The starting design is a nanobody against 50S ribosomal protein L15 from an uncultured bacterium. Its binding loops and part of its framework lie across the target's N-terminal loop and neighboring strands. All structures and effects on binding described here are computed, not measured.

Target: MRSPKRGFTNIFKKQYDIVNLKDLERFADAESVTIQTLAEAGIVSGKKPVKLLANGEIASALSITVNACSEAAARKINDAGGKVEIV

Starting nanobody: QVQLVETGGGLVQPGGSLRLSCAASGFSFFDVDVGWARQVPGKGLEWVSYIDSYGHADYQDSVKGRFTISRDNAKSTVYLQMNSLKPEDTAVYYCATQKIDDETGEPYDSWGQGTQVTVSS

In silico complex, binder last:
């Protein structure tokens, strides 16, 4: 019997709101960014879990709270002096 | 190189219990979402349960209260505890994962080979 080749999203109906580092440039002066902050800014829907990815650059120390984060994104945030908290 | 191996299937009487395990190798488990789907004879593939990388779980209505999904990220393993089993639960159970490519934002899915669960007198 062959393994199923179904799409994970199609079977489980699960999607993330994706946030890239380039989307965070507008918060360079903020002390912290939360999922609510992102939703109020219109970057995420507020209805799906949020995942941070590494596309883009970050030059300022930023504290950000998301539901998931790639290792590359976490490294870039940490290298700039910031912090990623997973909830 | 990415492999998912399901174990814990078998034959059990109605009302019994089984615990399925899905062990992953060949990739980082920490930012991966995991689900269980089943192929019921004569029907298509249907989802059973899902657990996010942050631990939030969900269940198909027909298994709520009977099945519990959990994950142990240190062991790269996901479990499905199946209680109060019914003949209707007879199926091949597949573990599946999704990882989102950091550069493209596109999902990459992996599926196991399946483990047979048979609930019969």

Numbering is sequential along each chain, not by an antibody scheme. The binder's framework residues Leu45, Trp47 and Trp111 gather around target Ile11, while its CDR2 Asp52 forms a salt bridge with target Lys14. Its CDR3 stretches from target Phe8 to Ala54 and Ser70. Each mutant is made from the template, the best design so far, and compared with it.

## Mutant 1: Asp33Glu, Tyr50Ile, Tyr54Phe, Thr97Ser

Binder Asp33 hydrogen-bonds to target Tyr16, Tyr50 rests on target Phe12 and Lys14, Tyr54 grazes target Asn67, and Thr97 has no lasting contact. With all four changed, computed binding goes down sharply. No reliable pose emerges, and no single edit can be blamed.

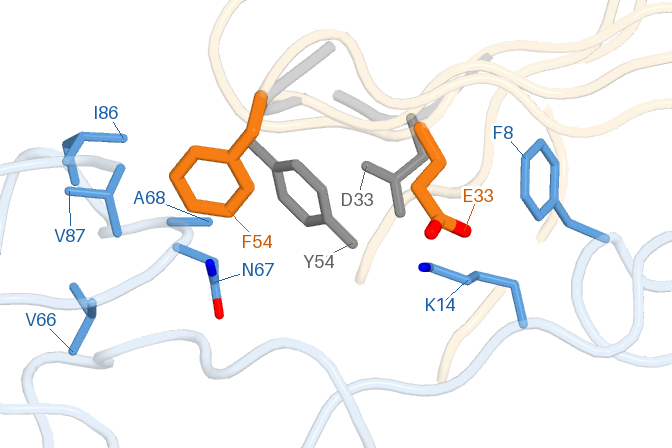
Tyr54Phe and Asp33Glu, overlaid on the template's pose near target Phe8, Lys14 and Asn67, with old side chains gray, new ones orange and target residues blue. Dashes in these pictures mark polar contacts in a single prediction; some don't hold up in repeat predictions, and the text doesn't count them.

## Mutant 2: Tyr54Glu

This CDR2 tyrosine only brushes target Asn67. Glutamate scores below it and leaves the pose uncertain. A charge may be poorly suited to the nearby surface of target Ala68 and Ile86.

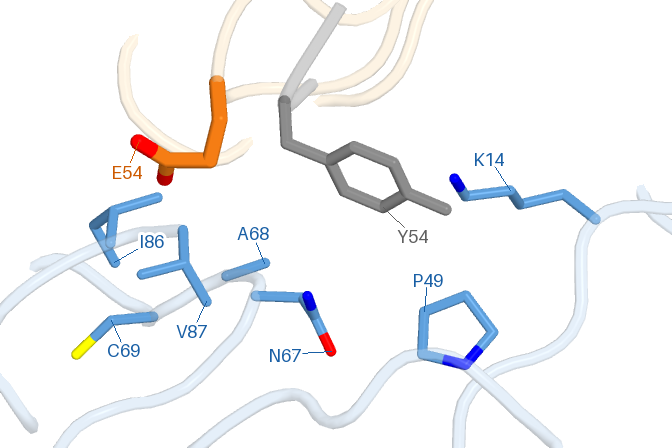
Tyr54Glu near target Asn67, Ala68 and Ile86.

## Mutant 3: Gly105Asn

Gly105, in CDR3, makes only glancing contact with target Leu53. Asparagine is predicted to improve binding, and this mutant becomes the template. The new side chain lies against Leu53 and hydrogen-bonds to target Asn20, probably giving the loop an anchor that glycine cannot provide. Binder Glu103 also gains a backbone hydrogen bond with target Asn55, although Ile100 leaves target Tyr16.

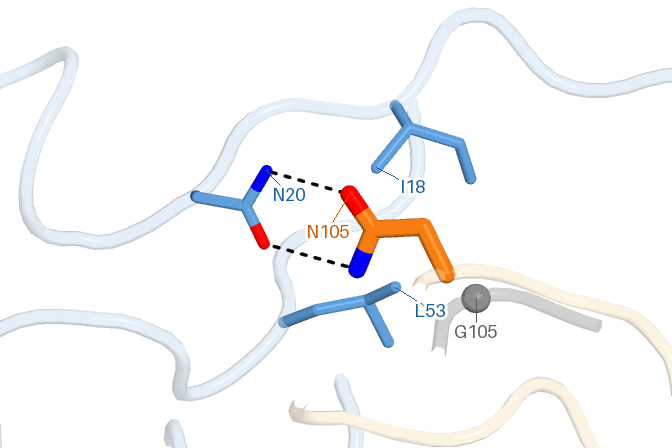
Gly105Asn with target Ile18, Asn20 and Leu53.

## Mutant 4: Ser28Tyr, Asp33Trp, Tyr50Asp, His56Tyr

In the template, Ser28 hydrogen-bonds to target Glu71, and His56 skims target Val87. Asp33 contacts target Phe8 and Tyr16, and Tyr50 contacts target Phe8, Phe12 and Lys14. Predicted affinity is much lower for this combination. Tyr28 and Trp33 find new packing and Asp50 pairs with Lys14, but the binder shifts and its Tyr54 loses contact with target Ala68 and Ile86. The added bulk may displace the binder, though the edits cannot be judged separately.

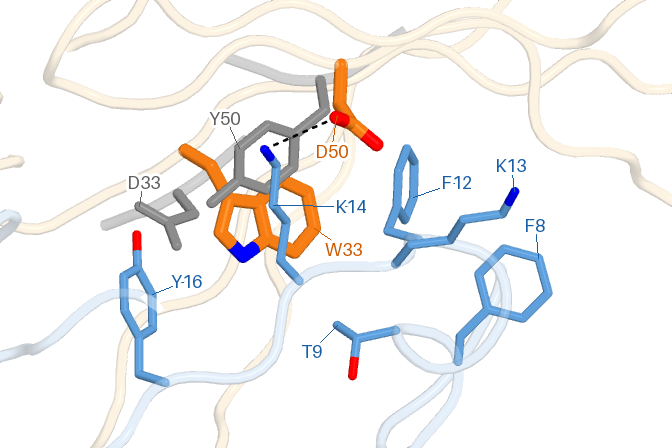
Asp33Trp and Tyr50Asp among target Phe8, Phe12, Lys14 and Tyr16.

## Mutant 5: Asn105Ile

Asn105 bonds to target Asn20 and leans on target Leu53. Isoleucine is computed to be strongly unfavorable, with no dependable pose. Its branched, nonpolar side chain cannot hydrogen-bond and may also constrain the loop.

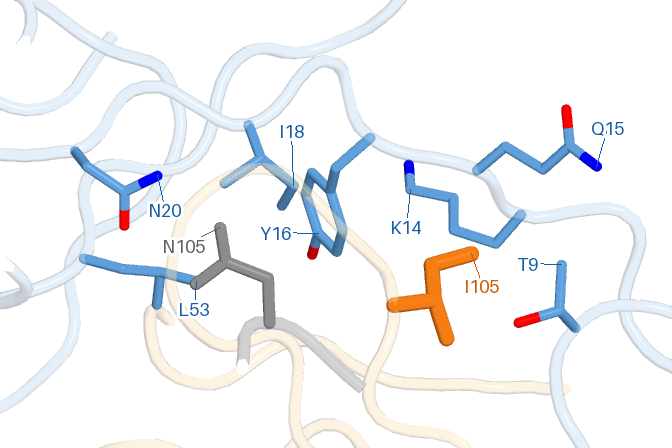
Asn105Ile, overlaid on the template's pose near target Ile18, Asn20 and Leu53.

## Mutant 6: Phe30His

Phe30, in CDR1, lies against target Glu71. With histidine, computed binding is essentially unchanged, and the template is retained. The new ring keeps that contact, and binder Asp31 packs against Glu71 as Ser28 loses its bond there. Either ring seems to serve.

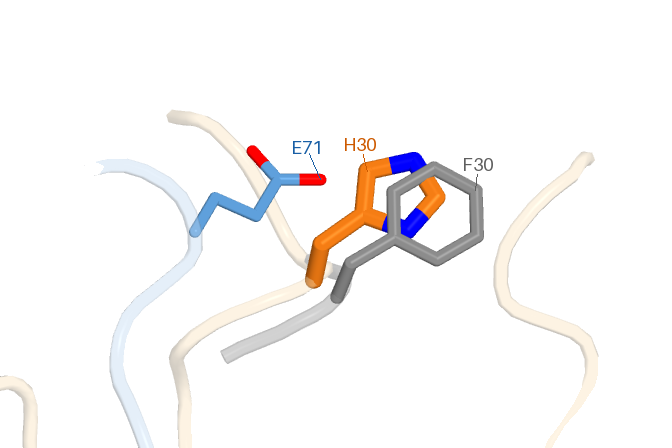
Phe30His beside target Glu71.

## Mutant 7: Tyr50Asn

Tyr50 spans target Phe8, Phe12 and Lys14. Here computed binding goes down. Asparagine only grazes the target loop, the pose moves, and binder Trp47 loses target Phe12. A short, neutral side chain apparently reaches too little of this surface.

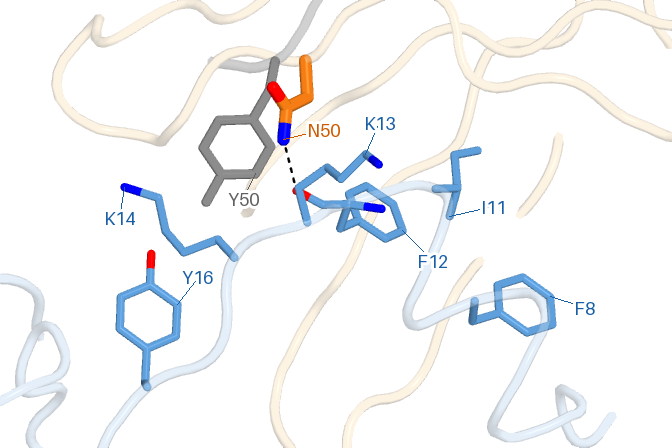
Tyr50Asn facing target Phe8, Phe12, Lys13 and Lys14.

## Mutant 8: Gln98Val

Gln98, in CDR3, touches target Phe8 and hydrogen-bonds to target Thr9. The mutant scores about level with the template and is not carried forward. Valine packs against Phe8 and Phe12, perhaps offsetting the lost bond, while binder Asp33 and Tyr50 let go of Phe8.

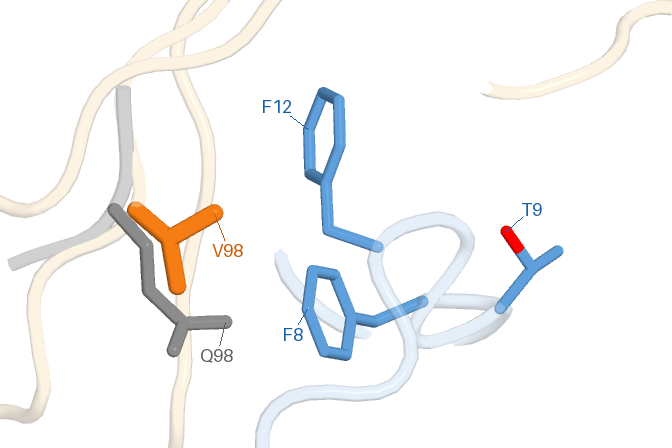
Gln98Val with target Phe8, Thr9 and Phe12.

## Mutant 9: Val34Tyr, Tyr50Met, Glu103His, Asn105Lys

Val34 scarcely reaches target Phe8, and Tyr50 sits on the same loop. Glu103 has its backbone bond with target Asn55, and Asn105 bonds to target Asn20. Together the edits are predicted to impair binding severely, and no pose can be trusted. Removing Asn105 is a plausible contributor, but the other edits cloud the attribution.

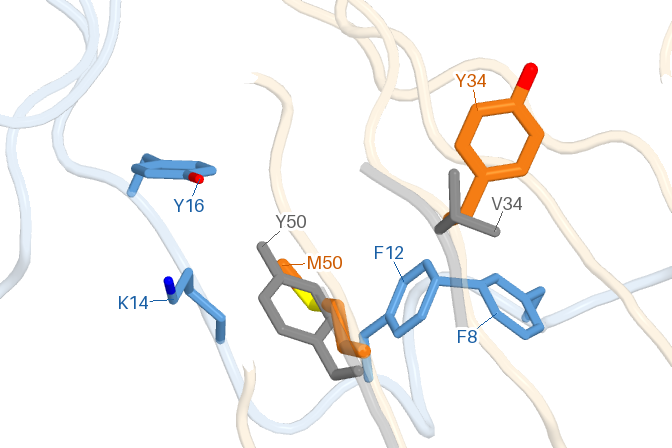
Tyr50Met and Val34Tyr near target Phe8, Phe12 and Lys14.

## Mutant 10: Asp109Val

Asp109, late in CDR3, lies against target Phe8 and hydrogen-bonds to its backbone. With valine, predicted affinity is lower. Val109 meets target Phe12 instead, and in the shifted pose binder Leu45 and Trp47 lose target Ile11 and Phe12, respectively. A small nonpolar contact seems a poor exchange for the hydrogen bond.

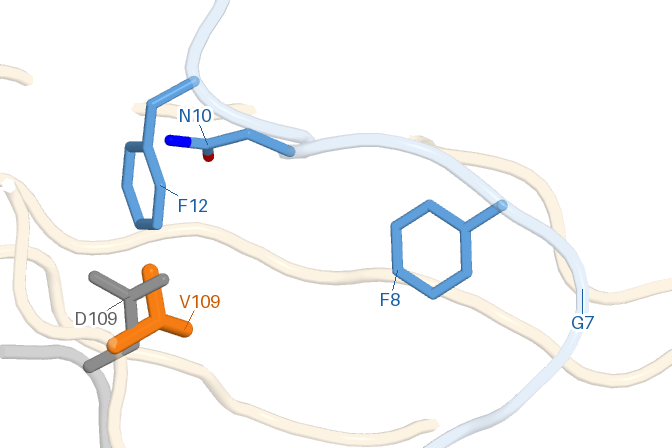
Asp109Val with target Phe8, Asn10 and Phe12.

## Mutant 11: Asp33Tyr

Asp33, in CDR1, sits against target Phe8 and Tyr16 and hydrogen-bonds to the latter. The mutant scores far below the template and yields no credible pose. A large ring may not fit here, and the lost negative charge may matter near the target's lysines.

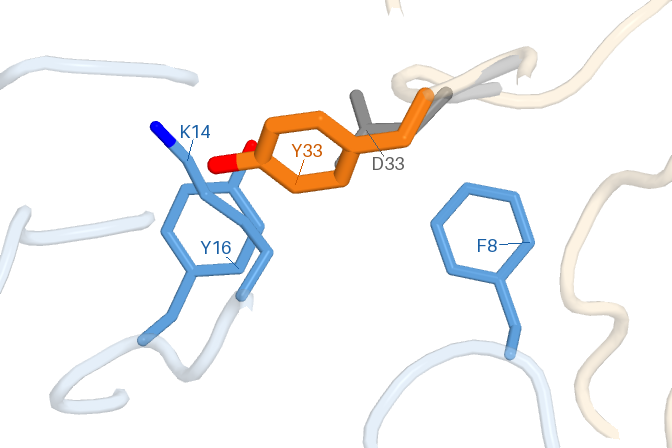
Asp33Tyr, overlaid on the template's pose near target Phe8, Lys14 and Tyr16.

## Mutant 12: Val34Ala, Tyr50Glu, Tyr54Met, Asp109Tyr

Val34, Tyr50 and Asp109 all meet target Phe8, Val34 only faintly. Tyr54 covers target Ala68 and Ile86 and bonds to the backbone of target Cys69. Computed binding goes up, and all four edits enter the template.

In the shifted pose, Glu50 hydrogen-bonds to the backbone of target Lys13 and Lys14, while Tyr109 bonds to target Asn10. Both pack against target Phe12, which Ala34 just grazes, and Met54 retains Ile86. Longer side chains that both pack and hydrogen-bond may succeed where Asn50 and Val109 fall short, but the credit belongs to the set.

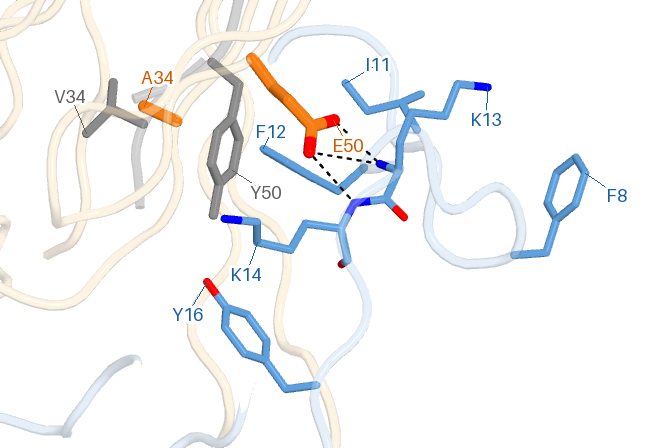
Tyr50Glu and Val34Ala beside target Phe12, Lys13 and Lys14.

## Mutant 13: Asp102Phe

Asp102, in CDR3, nestles against target Ala54, hydrogen-bonding to its backbone and to target Ser70. Phenylalanine is computed to be highly unfavorable. It rests on target Leu53 without those bonds, while binder Glu103 loses target Asn55 and Asn105 loses Leu53. The carboxylate appears to position this whole stretch of loop.

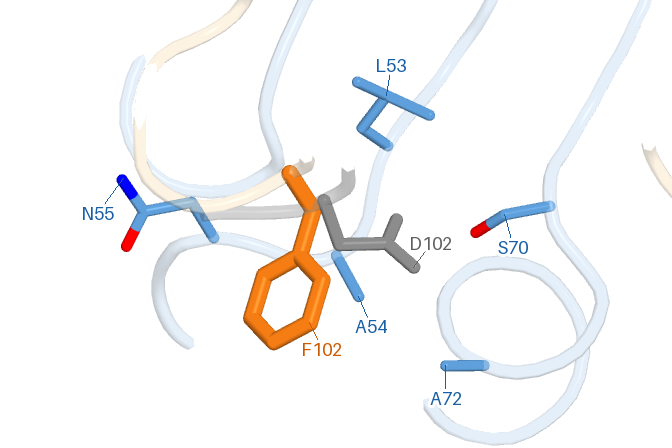
Asp102Phe with target Leu53, Ala54 and Ser70.

## Mutant 14: Met54Tyr

Met54 rests on target Ile86. Restoring tyrosine leaves predicted affinity much the same, so methionine stays. The ring regains target Ala68 and the backbone bond to target Cys69 without clear benefit. Covering Ile86 may be enough, and Tyr54Met probably does not explain the gain in mutant 12.

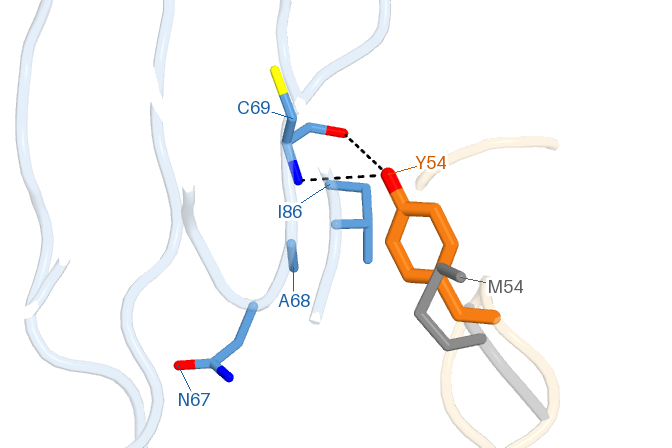
Met54Tyr with target Ala68, Cys69 and Ile86.

## Mutant 15: Asp102Ser

This edit again replaces the aspartate bonded to target Ala54 and Ser70. Computed binding goes down steeply. Serine touches target Leu53, and binder Glu103 and Asn105 lose the same contacts as with phenylalanine. Bulk alone therefore cannot explain both results, and the carboxylate's reach and hydrogen bonding are the likelier requirement.

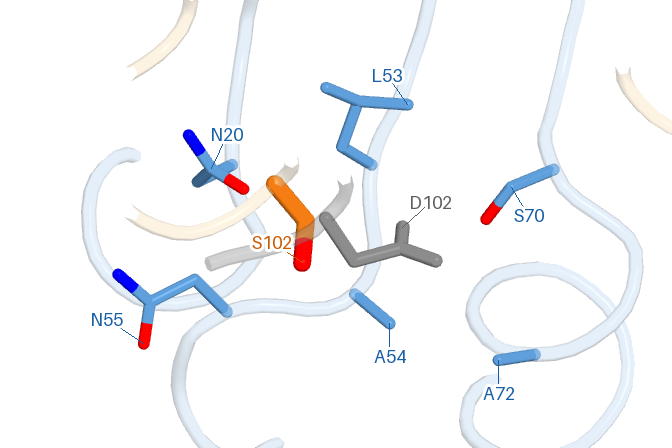
Asp102Ser with target Leu53, Ala54, Asn55 and Ser70.

## Mutant 16: Ser53Asn

Ser53, in CDR2, hardly reaches target Ala68. The asparagine mutant scores above the template and replaces it. The longer side chain hydrogen-bonds to the backbone of target Cys69, and binder Met54 gains Ala68. This firmer seating of CDR2 seems to outweigh the loss of binder Asp31's backbone bond with target Lys51 and Asp33's contacts with target Tyr16.

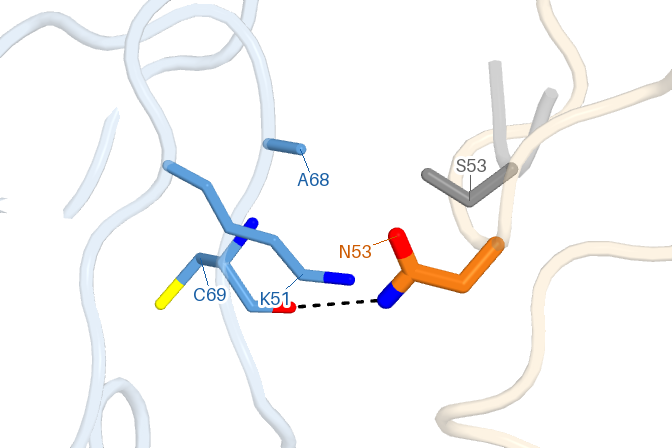
Ser53Asn with target Lys51, Ala68 and Cys69.

## What the predictions favor

Mutant 16 is the best design overall, carrying Val34Ala, Tyr50Glu, Ser53Asn, Tyr54Met, Gly105Asn and Asp109Tyr. Its interface is modelled with confidence, and its predicted affinity is far higher than that of the starting design.

Final nanobody: QVQLVETGGGLVQPGGSLRLSCAASGFSFFDVDAGWARQVPGKGLEWVSEIDNMGHADYQDSVKGRFTISRDNAKSTVYLQMNSLKPEDTAVYYCATQKIDDETNEPYYSWGQGTQVTVSS

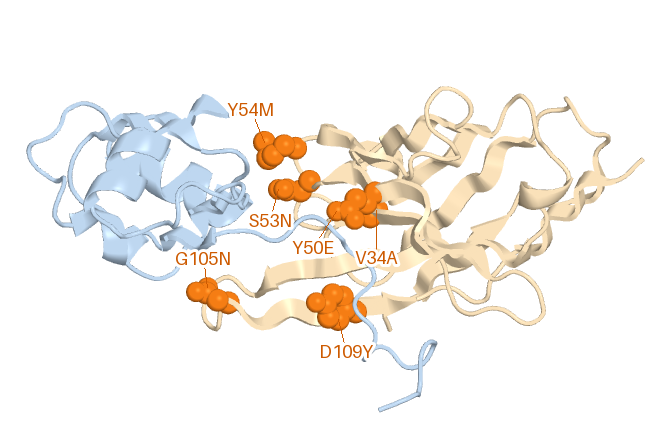
The final complex, with the target pale blue, the binder pale orange and the changed side chains as orange spheres.

The predictions favor nonpolar packing around target Ile11 and Phe12, supplied by binder Trp47, Ala96, Tyr109 and Trp111. They pair it with binder acids near the target's lysines: Asp33 at Lys51, Asp52 at Lys14, and Glu50 along the backbone of Lys13 and Lys14. Support for Glu50 and Tyr109 comes only from a combined mutant.

The clearest preferences are for well-placed polar side chains: Asp102 for target Ala54 and Ser70, Asn105 for target Asn20, and Asn53 for the backbone of target Cys69. Binder position 54 accepts methionine or tyrosine over target Ile86, and positions 30 and 98 tolerate some variation. The predictions argue against replacing Asp102, and against a bulky ring at 33, asparagine at 50, glutamate at 54, isoleucine at 105 and valine at 109.